The target is the bacterial large ribosomal subunit protein bL21.

Target sequence: MTIAVIATGGKQYIVTKDTKVRVEKIDGKKGDTVTFDTVLLIADDAGKACKLGTPKIAGAVVTAKILRQGRAKKVIIGKYKNKTRYRRTQGHKQYFTEVEISNIQEKKG

Starting binder sequence: PSLAQIIAKFAIEVLKLLKKAKKYSFKKFKKKAKKLVKKYRKKIKKSKDKKLAKEILKDIAMLEEIAYDQYAIIVNQ

The two are predicted to dock like this:
């Protein structure tokens, strides 16, 4: 099993093939292929192939398919107001893209 | 083992723990993740390359936070 850490939209994600993950919005529609070219780590579960980027691994790519586009349902405001967290009817709307990882490549070519 | 191999092994163990996410409450998942973090921080702190070790410790902390976020996604699906 090959594992990668990707960075996109200012966040990082631990992934392997078939991982479903919500990332910062990426333009596209369900079924579109997206490419993550900022890969911070690639590791094999046998421990033989391991690359750590400084800051990223040159030539490494992770491909994925878009499953859907969405928005965050709500923002939980007032971490001290669990009883009244509904008080704020407005929150920051956070668009996300849900993707499924198709492939992890150490070298693009 | 190199520092790169240490962080790679940590990431693999975190992913294996995430595959069992639905079997654990968050409290139990967090406890297991903290145990992994403690184990691998000890290995990294023994490194003579203090500058690289400092950066790898940041990566451990980042991977820990990513693990908690991914746990929440998995169990809420």
């Amino acid at each position: 099993m090959t594992i990668a850490v990707i960075a996109t939209g200012g966040k990082q994600y631990i992934v392997t093939k078939d991982t479903k993950v919500r990332v910062e919005k990426i333009d596209g529609k369900k079924g579109d292929t997206v490419t993550f070219d900022t890969v911070l780590l690639i590791a094999d579960d046998a421990g033989k192939a391991c690359k750590l980027g400084t800051p990223k691994i040159a030539g490494a790519v992770v491909t994925a398919k878009i499953l859907r586009q969405g928005r965050a349902k709500k923002v939980i405001i007032g971490k001290y107001k669990n009883k009244t967290r509904y008080r704020r009817t407005q929150g920051h709307k956070q668009y996300f893209t849900e993707v499924e990882i198709s492939n992890i490549q150490e070298k693009k070519g | 083992p190199s520092l790169a191999q240490i962080i790679a092994k940590f990431a693999i163990e975190v992913l294996k723990l995430l595959k069992k996410a639905k079997k654990y409450s968050f409290k139990k998942f967090k406890k297991k993740a903290k145990k992994l973090v403690k184990k691998y921080r000890k290995k990294i702190k023994k490194s003579k390359d203090k500058k690289l070790a400092k950066e790898i410790l940041k990566d451990i902390a980042m991977l820990e936070e990513i693990a908690y976020d991914q746990y929440a996604i998995i169990v809420n699906q």

All structures and binding outcomes here come from computed predictions, and none is measured.

## Design 1: position 7

What does p.Ile7Leu, in the binder's first helix, do to the starting design?

The modelled interface improves. Both side chains rest against target Leu52, a loop residue, and binder Val14 now also meets target Ile14. Leucine is as large and hydrophobic as isoleucine but branches farther from the backbone, which may give a better fit and suits a helix. This design becomes the reference, the best so far, on which further changes are made.

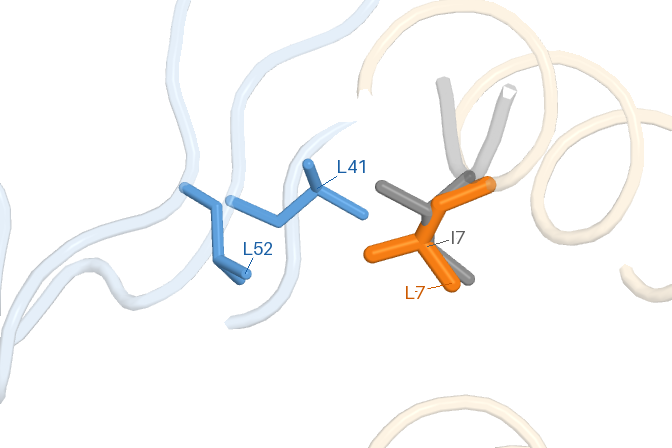
The p.Ile7Leu change near target Leu41 and Leu52, with the old side chain gray, the new one orange and target residues blue. Here and below, any dashes link polar atoms that lie close in one sampled model; a bond that most other predictions lack is treated as absent in the text.

## Design 2: position 30

How does p.Lys30Arg, in the second helix, compare with the reference?

Predicted binding is about the same. The positive charge is kept, and neither side chain has a lasting contact with the target. Binder Asn76 picks up a contact with target Val75, without evident benefit. Lys30 stays.

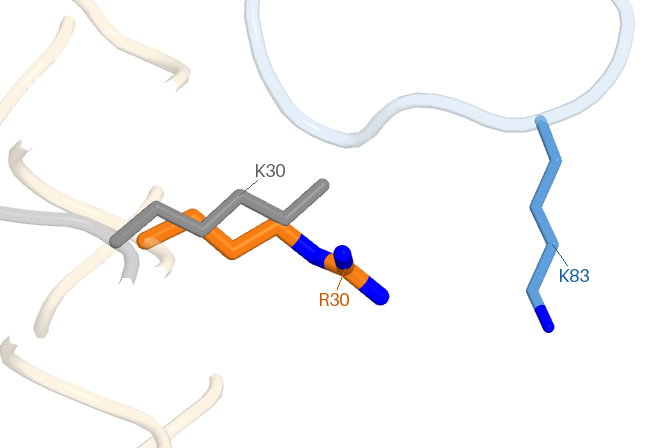
The p.Lys30Arg change, drawn with target Lys83.

## Design 3: position 11

What follows from p.Ala11Val in the first helix?

The modelled interface is essentially unchanged. Alanine grazes target Ile3 and Leu41, whereas the larger valine settles against Ile3, and binder Ile73 gains a contact with target Tyr13. The extra hydrophobic contact may be offset by valine's poorer fit to helical geometry. The reference keeps Ala11.

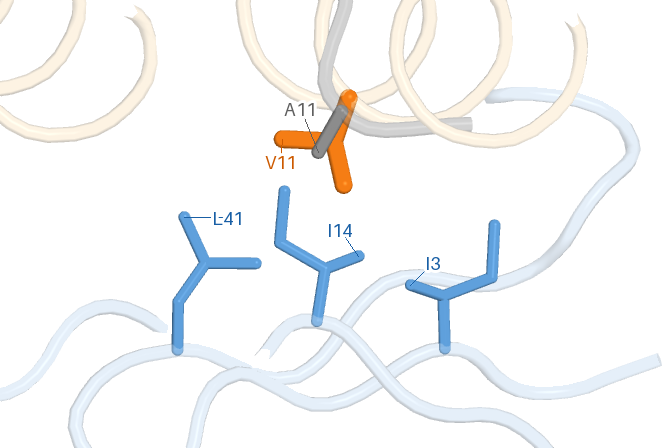
The p.Ala11Val change beside target Ile3, Ile14 and Leu41.

## Design 4: position 70

What is the effect of p.Gln70Lys in the third helix?

This design is predicted to bind far worse. In the reference, Gln70 lies against target Tyr13 and Ile14 and hydrogen-bonds to the backbone of Ile14, in a strand. With lysine, the binder cannot be placed reliably, so there are no new contacts to read. Glutamine's neutral amide can both donate and accept hydrogen bonds, and a longer, charged side chain that only donates probably cannot replace it. Gln70 stays.

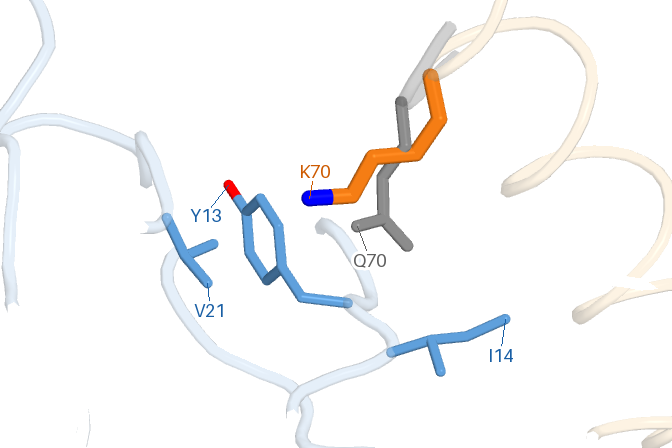
The p.Gln70Lys change with target Tyr13, Ile14 and Val21.

## Design 5: positions 26 and 70

How does the binder fare with p.Phe26Tyr in the second helix and p.Gln70Glu in the third?

It is a much poorer predicted binder. Position 26 makes no persistent target contact with either ring. Glu70 loses the hydrogen bond and packing that glutamine has, while binder Ile12 and Leu15 let go of target Ile3 and Thr16, respectively. Binder Met62 does reach target Gln12. The contacts point to position 70, though this pair cannot separate the causes. Neither change is kept.

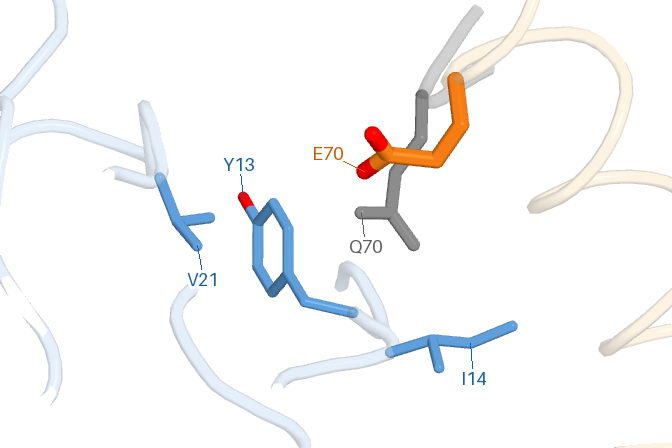
The p.Gln70Glu change with target Tyr13, Ile14 and Val21.

## Design 6: positions 56 and 66

What happens with p.Ile56Ala and p.Ile66Val, both in the third helix?

The modelled interface deteriorates. Ile56 brushes target Leu52, a contact that alanine lacks. Val66 still lies along target Gln12, Tyr13 and Ile14, as isoleucine does, but with less hydrophobic surface. Either shortening could loosen the fit, or weaken packing within the binder itself. Both isoleucines remain.

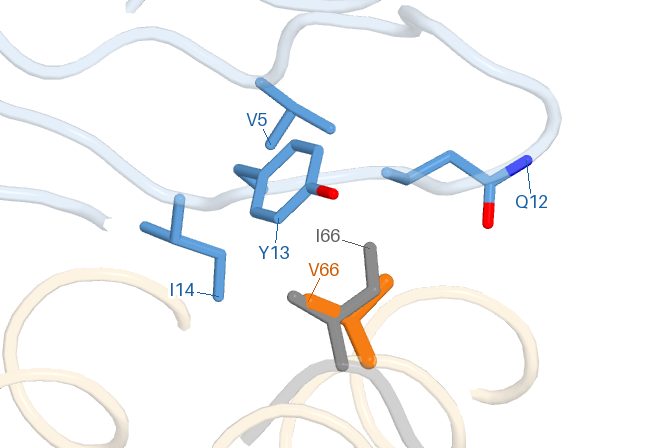
The p.Ile66Val change with target Val5, Gln12, Tyr13 and Ile14.

## Design 7: positions 69 and 70

What comes of the neighboring changes p.Asp69Glu and p.Gln70Glu?

The design is predicted to bind far more weakly. Asp69 has no regular target partner, and the longer Glu69 only just reaches target Lys11. Glu70 retains a faint contact with target Tyr13 but loses the backbone hydrogen bond, and binder Leu15 comes off target Ile3. Glutamate at position 70 is shared with design 5, which strengthens the suspicion against it. The reference stands.

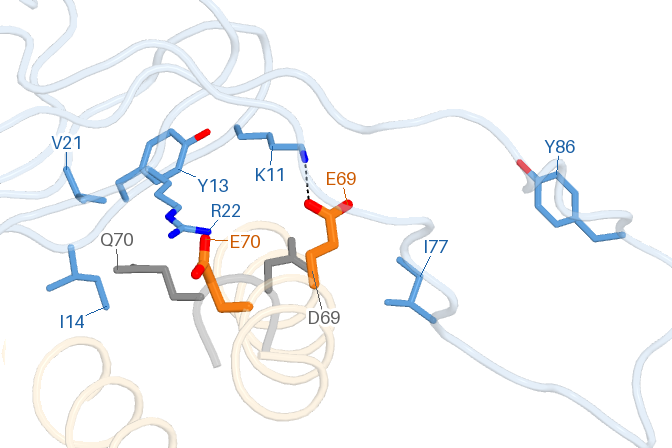
The p.Asp69Glu and p.Gln70Glu changes amid target residues including Lys11, Tyr13, Ile14 and Val21.

## Design 8: positions 63 and 77

How do p.Leu63Asp in the third helix and p.Gln77Phe at the binder's tail play out?

The result is a poorer predicted binder. Leu63 sits against target Ile14, but Asp63 makes no stable contact, and Phe77 only skims target Arg22, which Gln77 lies against. The binder shifts: its Gln5, Ala11 and Ile12 gain contacts, but Leu15 leaves target Thr16, and target Ile14 loses both its contact with Ile66 and its hydrogen bond with Gln70. A charge beside hydrophobic Ile14 is a plausible cause, although the tail may contribute. Both changes are dropped.

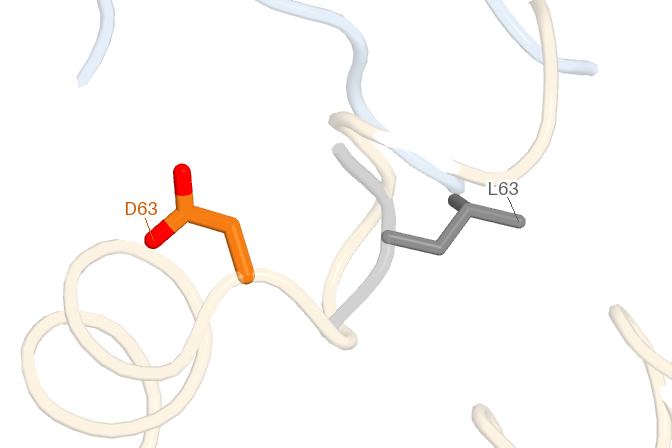
The p.Leu63Asp change, with the old binder laid onto the new pose and no target residue near enough to draw.

## Design 9: position 26

Where does p.Phe26Met, in the second helix, leave the design?

Predicted binding holds level. A flexible hydrophobic chain replaces an aromatic ring, and neither engages the target consistently, so the interface probably has little to gain or lose. Phe26 is retained.

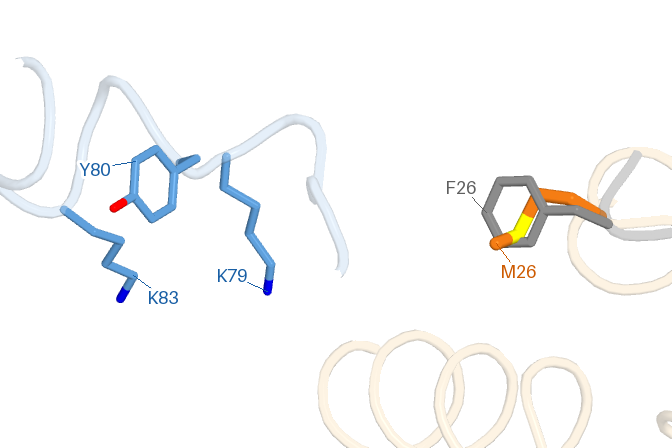
The p.Phe26Met change, drawn with target Lys79, Tyr80 and Lys83.

## Design 10: position 16

What does p.Lys16Asn do in the first helix?

The design is predicted to bind about as well as the reference. Lysine's long chain lies against target Met1, which the shorter asparagine scarcely reaches, and binder Ala4 gains a contact with target Cys50. Lysine's contact and charge appear dispensable here, but with no advantage to asparagine, Lys16 stays.

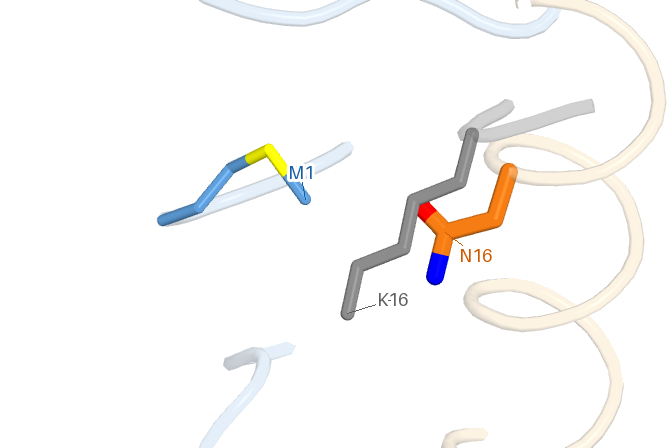
The p.Lys16Asn change beside target Met1.

## Design 11: position 70

How does the binder respond to p.Gln70Tyr?

It is predicted to bind much worse. Glutamine's packing against target Tyr13 and Ile14 and its backbone hydrogen bond give way to a model with no dependable placement. Tyrosine can form hydrogen bonds, but its hydroxyl sits at the far end of a bulky ring, probably out of position for the same backbone partner. The reference keeps Gln70.

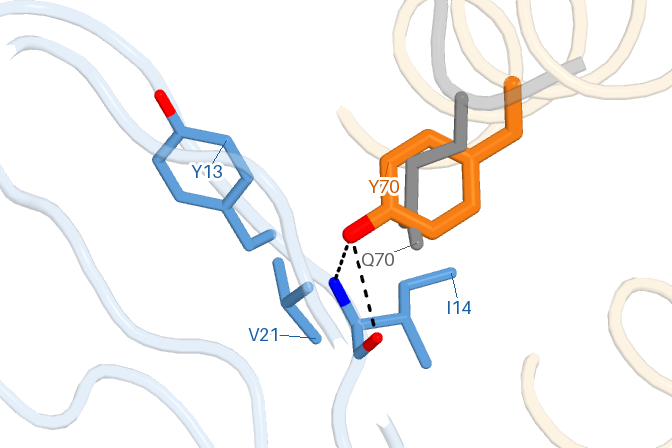
The p.Gln70Tyr change with target Tyr13, Ile14 and Val21.

## Design 12: positions 4 and 65

What is the outcome of p.Ala4Leu in the first helix with p.Glu65Asn in the third?

This design is predicted to bind more tightly. Ala4 hardly reaches target Ala49, whereas Leu4 nestles against Cys50 and Leu52 in the same loop. Position 65 has no sustained target contact before or after. Binder Ile73 gains target Tyr13, while binder Val14 and Leu63 ease off target Ile14 and Leu15 leaves target Ile3. Better hydrophobic coverage of the loop is the likelier explanation, but removing the charge at position 65 could also matter. Both changes enter the new reference.

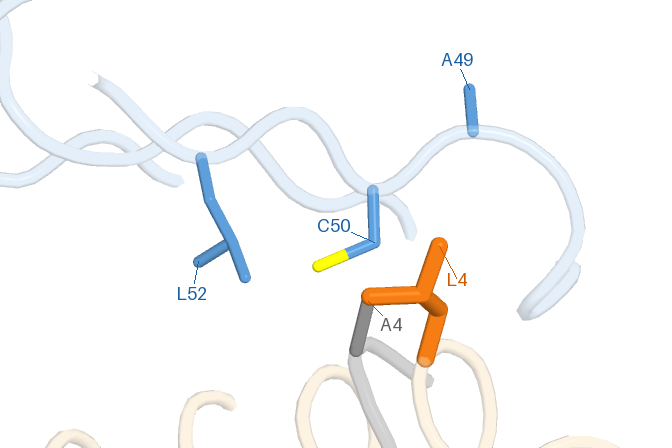
The p.Ala4Leu change with target Ala49, Cys50 and Leu52.

## Design 13: position 14

What results from p.Val14Trp in the binder's first helix?

The modelled interface deteriorates sharply. In the reference, binder Val14 lightly touches target Ile14; with tryptophan, the binder's position on the target becomes uncertain. A light contact need not mean spare room, and the large double ring may crowd the interface or the binder's own helices. Val14 stays.

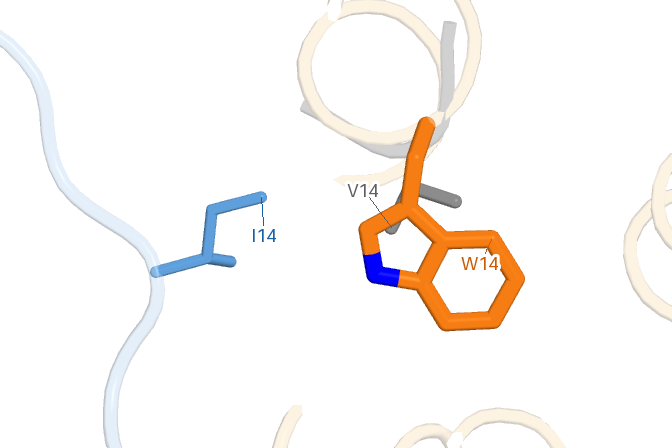
The p.Val14Trp change near target Ile14, with the variant laid onto the earlier design's pose.

## Design 14: position 70

What does p.Gln70Glu do on its own?

It makes a far poorer predicted binder. Gln70 rests on target Tyr13 and hydrogen-bonds to the Ile14 backbone, while Glu70 merely brushes Gln12, Tyr13 and Ile14. Binder Ile66 and Ile73 lose Tyr13 and Leu15 loses target Thr16, though Leu63 regains target Ile14.

Glutamate has nearly glutamine's shape, but is charged and lacks the amide hydrogen bond donor. Taken with lysine and tyrosine, this suggests that the site needs a neutral amide at just this reach. The change could also account for designs 5 and 7, and it is not kept.

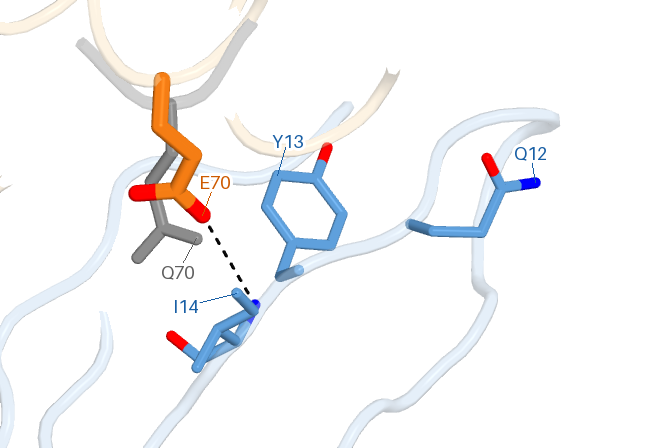
The p.Gln70Glu change with target Gln12, Tyr13 and Ile14.

## Design 15: position 76

How does p.Asn76Ser, at the end of the third helix, compare?

The modelled interface neither improves nor deteriorates appreciably. One polar side chain replaces another, and neither holds a contact with the target. Asn76 remains.

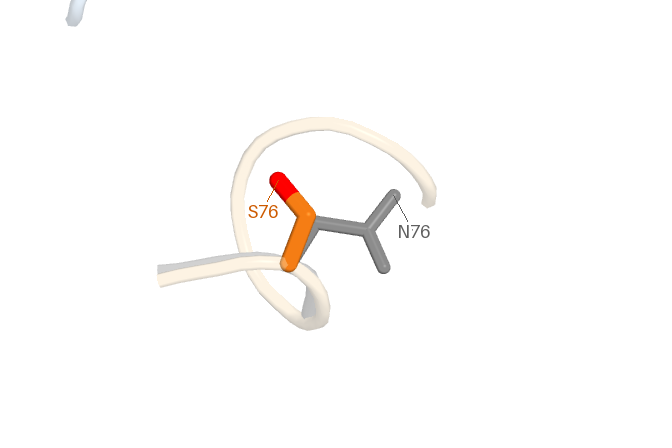
The p.Asn76Ser change, with no target residue near enough to draw.

## Design 16: position 8

What is the effect of p.Ala8Gly in the first helix?

The design is a better predicted binder. Ala8 presses against target Cys50, whereas glycine only grazes Ala43 and Cys50. Binder Ile12 gains target Asp44 and Leu15 regains target Ile3, while binder Gln5 and Ile73 lose packing with target Gly47 and Tyr13, respectively. Glycine usually destabilizes a helix, but removing the methyl group may let this one settle more favorably against the target. The change is carried forward.

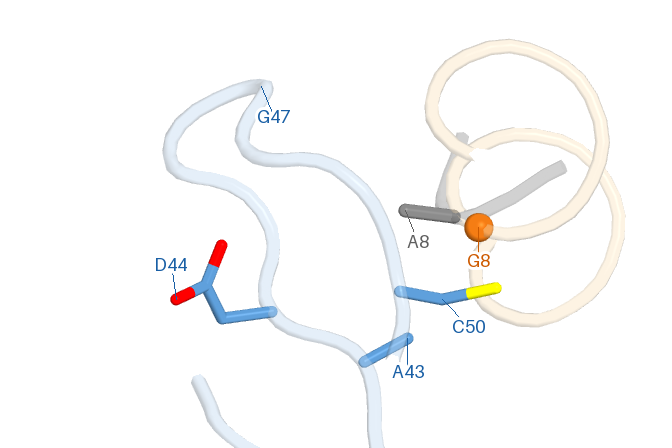
The p.Ala8Gly change with target Ala43, Asp44, Gly47 and Cys50.

## What the predictions favor

Design 16 is the best overall. It carries p.Ala4Leu, p.Ile7Leu, p.Ala8Gly and p.Glu65Asn, has a confidently modelled interface, and is predicted to bind far better than the starting design.

Final binder sequence: PSLLQILGKFAIEVLKLLKKAKKYSFKKFKKKAKKLVKKYRKKIKKSKDKKLAKEILKDIAMLENIAYDQYAIIVNQ

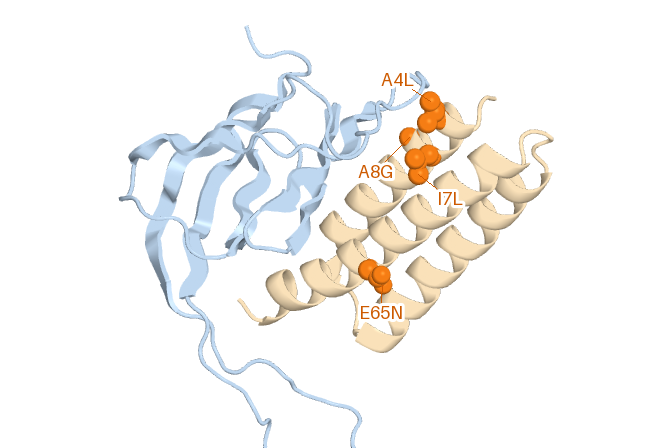
The whole final complex, with the target pale blue, the binder pale orange and the side chains that differ from the start as orange spheres.

The predictions favor a binder that holds the target with its first and third helices. In the first, leucines at positions 4 and 7 cover target Cys50 and Leu52, with Leu7 also reaching Leu41. Hydrogen bonds join the Leu4 and target Cys50 backbones, and binder Gln5 to the target Gly47 backbone. Glycine is preferred to alanine at position 8. Hydrophobic Ile12 and Leu15 cover target Met1 and Ile3, and a modest side chain such as valine suits position 14, opposite target Ile14.

In the third helix, the clearest preference is for glutamine at position 70, hydrogen-bonded to the target Ile14 backbone, with Ile66 lying along target Gln12 to Ile14. Tested changes at binder positions 11, 16, 26, 30 and 76 make little predicted difference. The predictions argue strongly against lysine, glutamate or tyrosine at position 70 and tryptophan at position 14. Shortening Ile56 and Ile66, or combining aspartate at 63 with phenylalanine at 77, is also disfavored, though those changes are tested only in pairs.